A minibinder against an NAD(P)H-dependent oxidoreductase

The binder covers a patch of an NAD(P)H-dependent oxidoreductase from Actinomycetota where a helix, a strand and several loops meet, exposing leucine, alanine and phenylalanine side chains among arginines. All structures and binding outcomes here are predictions, with no experimental measurements behind them.

Target sequence: MRRDVNLRVAGIAGSLRVDSYNRALLAACVELAPTALTIEPFDLREVPLYDRDLEDEGFPEAVTALRSAIATADGLLIVTPETNAGLPAVTKNAVDWASRRPVPTPLDGKPALVMGATPGRLGTALAQAQLRGSLAHAGAIVLPRPQVFISAAGEKLVDGVLVDDETRERVAAALAAFAAFVVRLGPEGSP

Starting binder, 63 residues: MSEEAVKEIARAYINGEIYENELIAAFRKLLIEDEDYENVDAMTDDEILDIFEDYFEKLGGTL

This is the structural model for those sequences.
């Protein structure tokens, strides 16, 4: 039996656009993941805006699917754009739904990795800071280092492909660090 | 130029303690003192940020 062969990571891009840089970054993460780690993208398109009335009626089907994808995964990867110096609504919405009862929630104790790409400046640093805060409050355990900030995404993510060698190296290093982090936090890794 | 000084600016920005214009001003001051950079006073804010972003991305592993 090969229980230590492959870690499953739910991957979320914080953009609904087909041609978004962060969907391309997520695809690059799938390619660059170490062999021990498989990233399974989850599309947020059908996830409705959080609404307590919807929750009280029973989770919408897309929400149940999102929560199940995160709950059954060994880790969570979120790649986020930045809008108005902050975390975009679609990204925050996914965290909000995933944080809902019953406990343990899909986020309780979940190892998480965050990254971001922007065509502009400072690599989504402010969005990532907000996302780290929200994830930590919801009970996730976010990898503190390395942090991956990708600026000037139009030069680095071309036709949906991460082409910049230094950026590919940083992404690959973060994914390798995340794989080790997930192992350390798992039942066999905990003291 | 001190890696620690650049990290200090980066952390202040990430933590919301300074705005982008304050980041630019602080980093320009560091560049003025660095022998590898000339005519820093004549650089645009975008040029200053381009240099900072290269450091920022490389130092992300240690922030």
């Amino acid at each position: 039996m090969r229980r230590d062969v492959n870690l499953r990571v739910a991957g979320i891009a914080g953009s609904l656009r087909v041609d978004s840089y962060n969907r391309a970054l997520l695809a690059a993460c799938v390619e660059l993941a170490p062999t021990a780690l498989t990233i399974e993208p989850f599309d947020l398109r059908e996830v409705p805006l959080y609404d307590r009335d919807l929750e009280d009626e029973g989770f919408p089907e897309a929400v149940t699917a999102l929560r199940s994808a995160i709950a059954t995964a060994d880790g969570l990867l979120i790649v986020t754009p930045e809008t108005n110096a902050g975390l975009p609504a679609v990204t925050k919405n996914a965290v909000d739904w995933a944080s809902r009862r019953p406990v343990p929630t899909p986020l309780d104790g979940k190892p998480a990795l965050v990254m971001g790409a922007t065509p502009g400046r400072l690599g989504t640093a402010l969005a990532q800071a907000q996302l780290r805060g929200s994830l930590a409050h919801a009970g996730a355990i976010v990898l503190p280092r390395p942090q991956v900030f990708i600026s000037a995404a139009g030069e680095k993510l071309v036709d949906g492909v991460l082409v910049d060698d230094e950026t590919r190296e940083r992404v690959a290093a973060a994914l390798a660090a995340f794989a080790a982090f997930v192992v350390r936090l798992g039942p066999e890794g905990s003291p | 130029m001190s890696e620690e000084a650049v990290k200090e600016i980066a952390r202040a920005y990430i933590n919301g303690e300074i705005y982008e214009n304050e980041l630019i001003a602080a980093f320009r001051k560091l560049l003025i003192e660095d022998e590898d950079y000339e005519n820093v006073d004549a650089m645009t804010d975008d040029e200053i940020l381009d240099i900072f972003e290269d450091y920022f991305e490389k130092l992300g592993g240690t922030l």

At the start, the binder's third helix supplies most contacts, reaching target R121, L122 and F149, while Y13 on its first helix lies against target L122 and L126. Every swap is in the binder, and each variant is made from, and compared with, the best design so far.

Variant 1. Y13R with E53L ranks far worse. The swaps remove the ring resting on target L122 and L126, and the carboxylate that pairs with target R121 and hydrogen-bonds to the L122 backbone. No reliable pose emerges, perhaps because two anchors change at once.

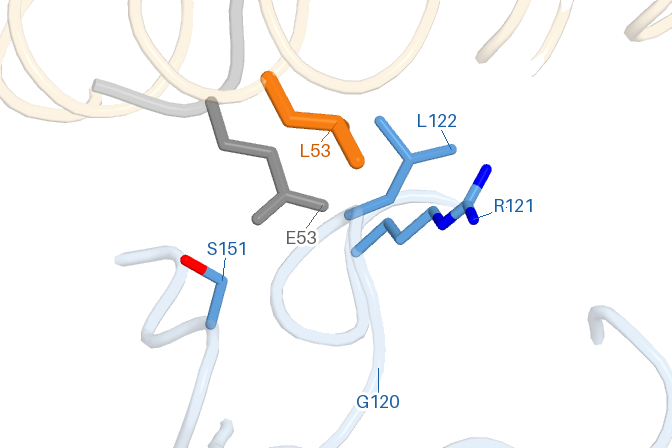
E53L near target G120, R121, L122 and S151, with the old side chain gray, the new one orange and target residues blue. Dashes in these pictures mark polar contacts in a single prediction; only those that persist from model to model count as bonds in the text.

Variant 2. I14W, D46W, F56I and L63I are expected to hurt badly. D46W gives up a salt bridge to target R121, and F56I removes a ring that lies on target L122, A125 and F149. The binder cannot be placed with confidence, and no single swap can be blamed.

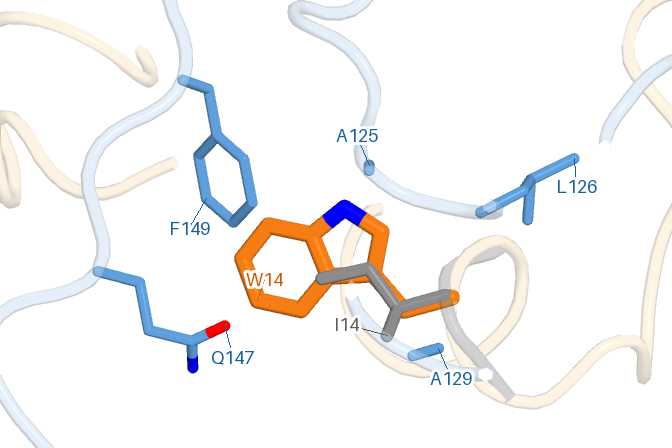
I14W laid onto the earlier pose, near target A125, L126, A129 and F149.

Variant 3. With L49V, E57R, G60E and G61E, predicted affinity is much lower. E57 forms salt bridges with target K156 and R170, which arginine would repel, and G60 makes a backbone hydrogen bond with target Q147. Disturbing either could explain why the pose becomes uncertain.

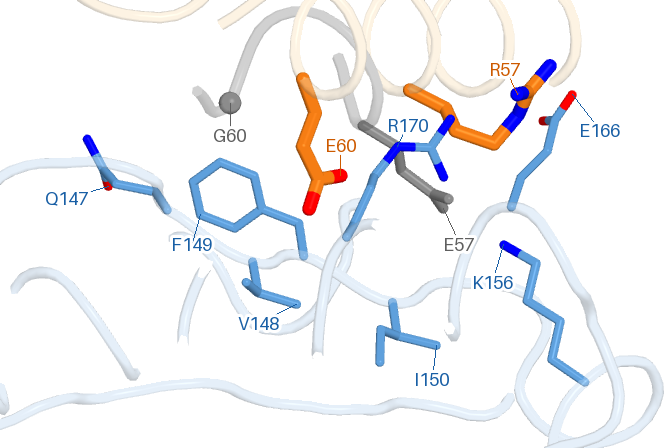
E57R and G60E laid onto the earlier pose, near target Q147, F149, K156 and R170.

Variant 4. L49G, F52Y, G60A and T62A rank worse. Glycine removes the side chain touching target R121 and may loosen the third helix, while tyrosine brings a hydroxyl toward the nonpolar target L122. Without a dependable pose, these remain possibilities.

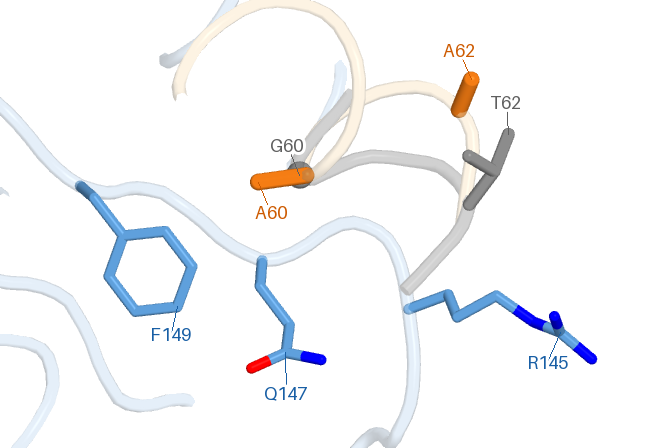
G60A and T62A near target R145, Q147 and F149.

Variant 5. K58Y alone is expected to reduce affinity sharply. The lysine, on the third helix, only grazes target E166 and R170, yet the variant has no convincing pose. Such light contacts do not explain the loss.

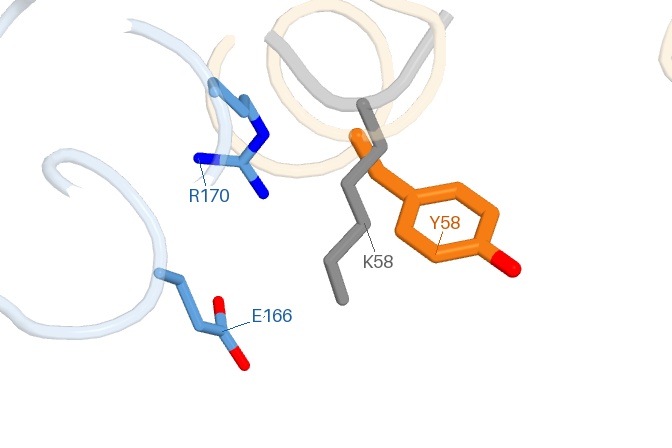
K58Y laid onto the earlier pose, near target E166 and R170.

Variant 6. L49A with E53L ranks better and becomes the best design so far. A49 still touches target R121, while position 53 trades its polar bonds for leucine packing on target L122 and F149, a plausible match for those nonpolar side chains. The pose shifts: binder Y13 reaches target A85, I14 meets L126, and E20 hydrogen-bonds to the R121 backbone. Binder D50 loses its salt bridge to R121, and F56 leaves L122 and F149. E53L also appears in variant 1, so its value seems to depend on its companions.

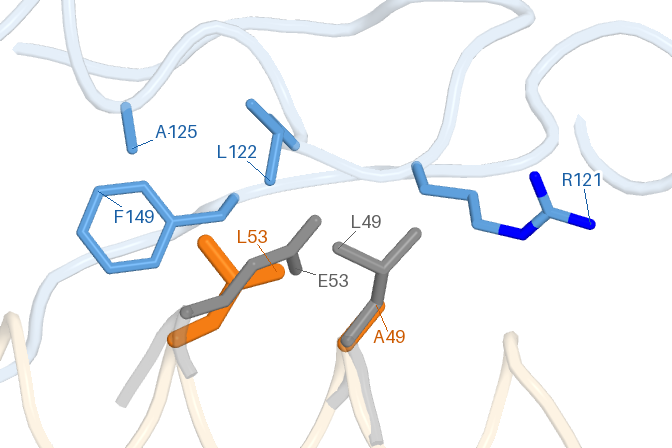
E53L and L49A near target R121, L122, A125 and F149, with the old binder laid onto the new pose.

Variant 7. Y13R and Y19T are expected to enhance affinity, and both are kept. R13 holds the tyrosine's contacts with target A85 and L126, presumably through its hydrocarbon stem, but drops L122. Loop position 19 makes no lasting contact either way, and binder E20 loses a salt bridge to target R121. The contacts leave the gain unexplained.

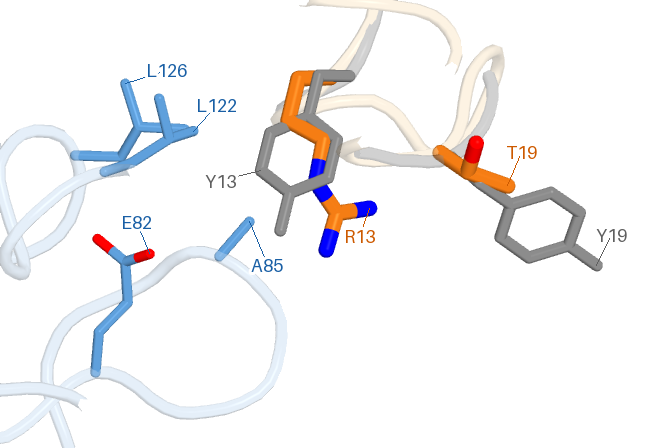
Y13R and Y19T, shown with target E82, A85, L122 and L126.

Variant 8. R13Y together with G61D ranks much worse. Tyrosine regains target L122, and binder E20 and N21 form polar bonds to target R121. However, position 61 loses its light touch on the target, and the backbone hydrogen bonds from binder K58 to target R145 and from G60 to Q147 disappear. Aspartate may distort the terminal loop, though its effect is not isolated.

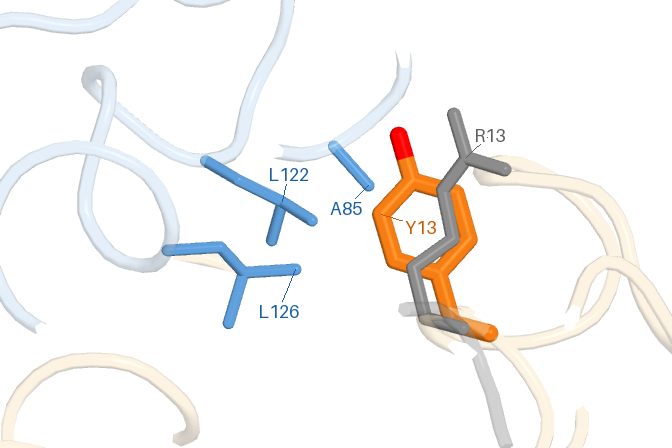
R13Y near target A85, L122 and L126.

Variant 9. D45E and K58R leave predicted affinity about the same and are not kept. The longer glutamate adds a salt bridge to target R121, which may be redundant because binder D46 already pairs with it. R58 retains the hydrogen bond to target R145, which uses the binder's backbone.

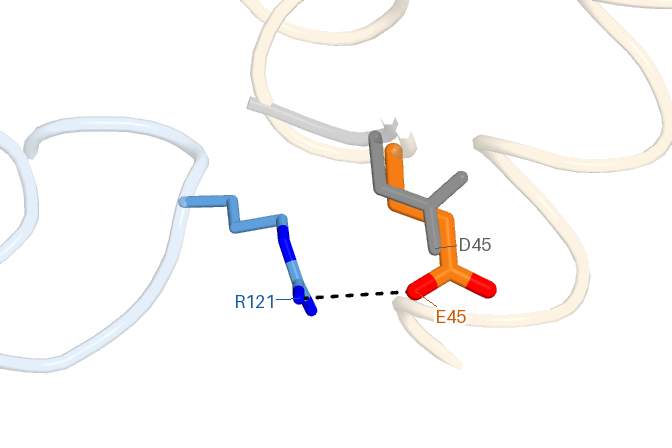
D45E beside target R121.

Variant 10. For I14V with L53F, predicted affinity is far lower. Valine shortens the side chain resting on target L126, and phenylalanine may be too bulky for the leucine's place against target L122 and F149. No trustworthy pose is available to settle which matters.

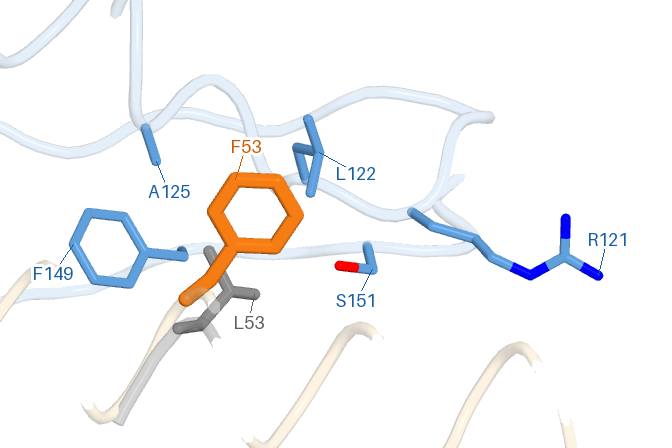
L53F laid onto the earlier pose, near target R121, L122, A125 and F149.

Variant 11. I14R is expected to help and is carried forward. Isoleucine packs on target L126, whereas arginine only brushes A85 and L126. The gain belongs to this one swap, but the contacts do not account for it.

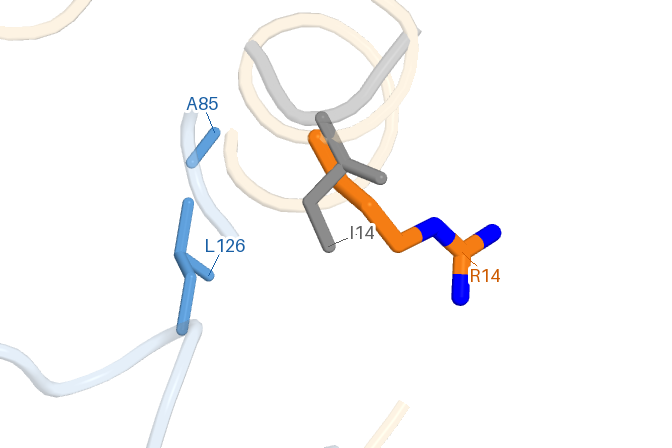
I14R near target A85 and L126.

Variant 12. L53V and L59A rank far worse, and the pose becomes unreliable. L59 has no regular target contact, whereas L53 touches both target L122 and F149. Valine is shorter and less suited to a helix, making it the likelier cause.

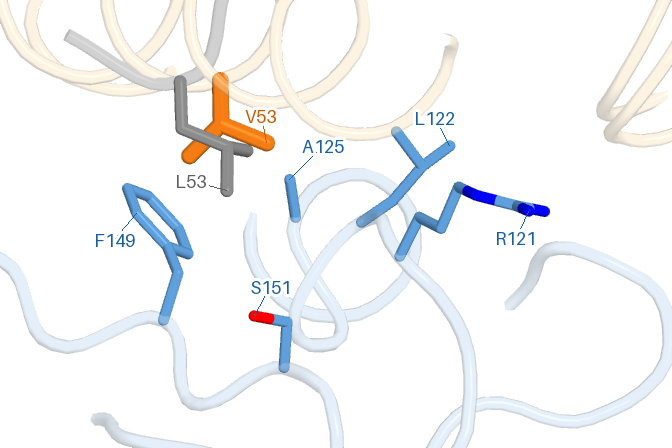
L53V near target R121, L122, A125 and F149.

Variant 13. With E33N, E35P, Y55H and L59A, predicted affinity is higher, and this becomes the best design so far. None of these positions holds a steady target contact before or after, but binder L63 now settles on target L126. The effect may be indirect, through the binder's own shape, and cannot be assigned to one swap. L59A is tolerated here, adding to the suspicion of L53V in variant 12.

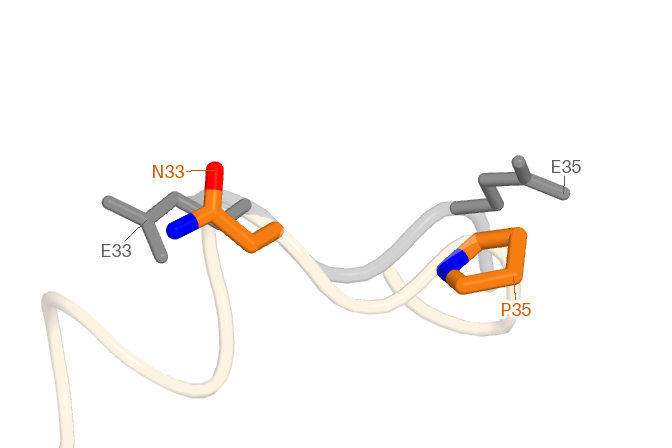
E33N and E35P, with no target residue close enough to be drawn.

Variant 14. F56I is expected to reduce affinity greatly. The phenylalanine lies over A125 and A129 on the target helix, whereas isoleucine only skims target Q147 and F149. Two small alanines probably leave room that a broad ring fills well. New contacts from binder R13 to target A85 and from L63 to A129 do not compensate.

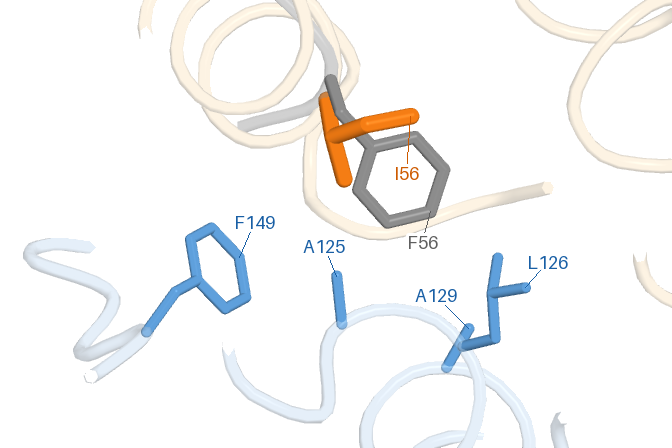
F56I near target A125, L126, A129 and F149.

Variant 15. G60Y ranks far worse. Glycine's backbone hydrogen bond to target Q147 vanishes, and the tyrosine makes only glancing contact with A129 and Q147. Binder F56 gains target L126 and F149, but L63 leaves L126. The loop probably needs glycine's small size or flexibility, consistent with the losses in variants 3 and 4.

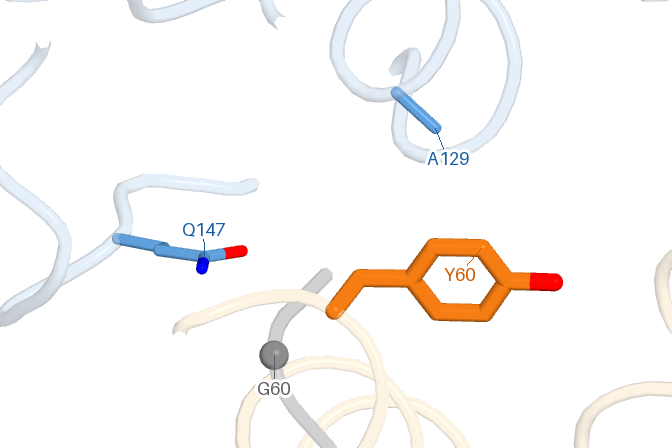
G60Y near target A129 and Q147.

Variant 16. R14L plus E57Q is expected to hurt. L14 remains at the fringe of the interface. In the current pose E57 lies against target R145 and Q147 and hydrogen-bonds to the Q147 backbone. Glutamine keeps all this and adds P146 and F149, while binder L63 gains target A129. Contacts alone do not explain the decline, though the lost negative charge near R145 or the loss of binder R14 could.

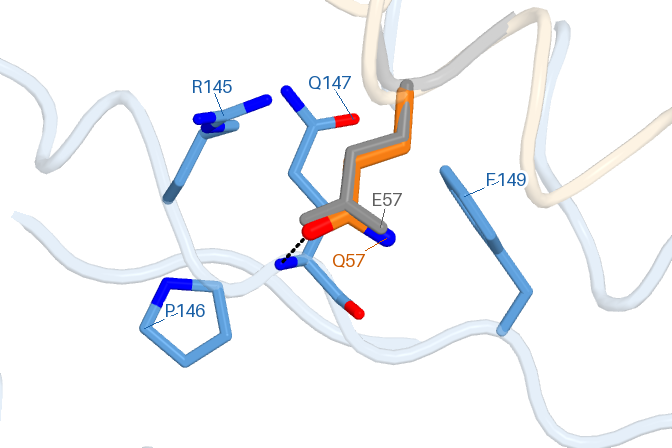
E57Q near target R145, P146, Q147 and F149.

Variant 17. R14M, L53V, F56Y and E57H give much lower predicted affinity. They alter the packing on target L122, F149, A125 and A129 along with the hydrogen bond to Q147. No credible pose remains, and the four effects cannot be separated.

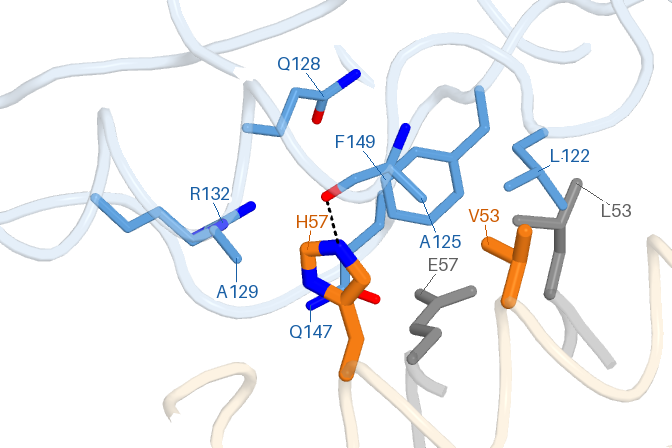
E57H and L53V near target L122, A125, Q147 and F149.

Variant 18. A10W with D46K ranks far worse. Tryptophan adds bulk where alanine just reaches target L126, and lysine puts a positive charge where aspartate pairs with target R121. Crowding or repulsion could explain why the binder has no well-defined placement.

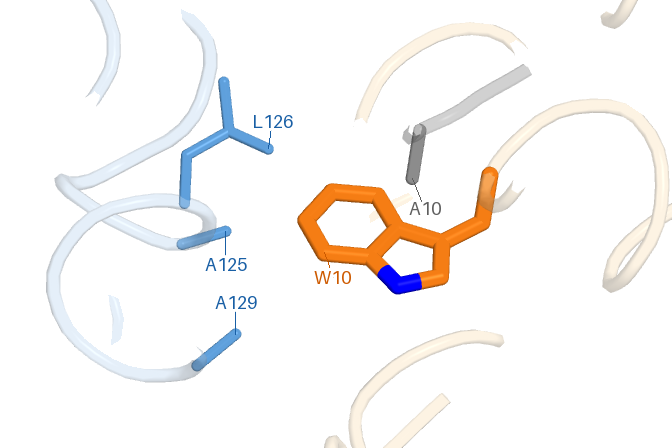
A10W near target A125, L126 and A129.

The best design overall is variant 13, which carries Y13R, I14R, Y19T, E33N, E35P, L49A, E53L, Y55H and L59A. It ranks far better than the start, and its interface is predicted with confidence.

Final binder: MSEEAVKEIARARRNGEITENELIAAFRKLLINDPDYENVDAMTDDEIADIFLDHFEKAGGTL

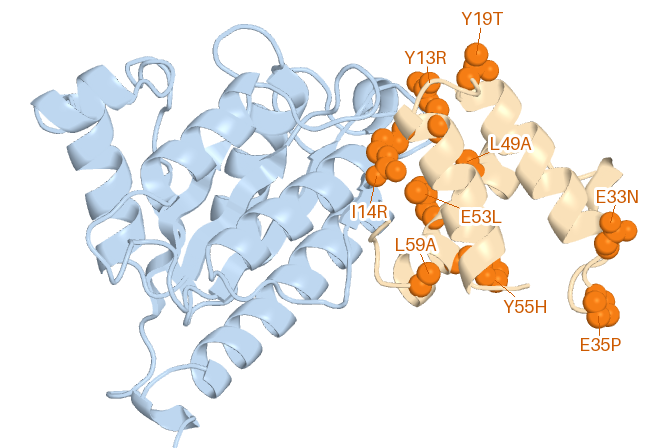
The final complex, with the target pale blue, the binder pale orange and side chains that differ from the start as orange spheres.

Against this target, the predictions favor a nonpolar center with polar contacts at its edges. Binder L53 spans target L122 and F149, with L23 and F52 also on L122. Binder F56 covers target A125 and A129, and R13 and L63 rest on L126. At one edge, acidic binder residues E20, D45 and D46 surround target R121 alongside the small A49, with D46 supplying the salt bridge. At the other, binder E57 and the backbone of G60 hydrogen-bond to target Q147.

Single swaps give the clearest support for phenylalanine over isoleucine at binder position 56, glycine over tyrosine at 60 and arginine over isoleucine at 14, and they warn against tyrosine at 58. Combined swaps suggest, less firmly, keeping leucine at 53 with alanine at 49, glycine at 61 and acids at 46 and 57, and avoiding tryptophan at 10. The predictions do not reward added contacts for their own sake: an extra salt bridge to target R121 comes with no gain, and several variants that add contacts rank worse.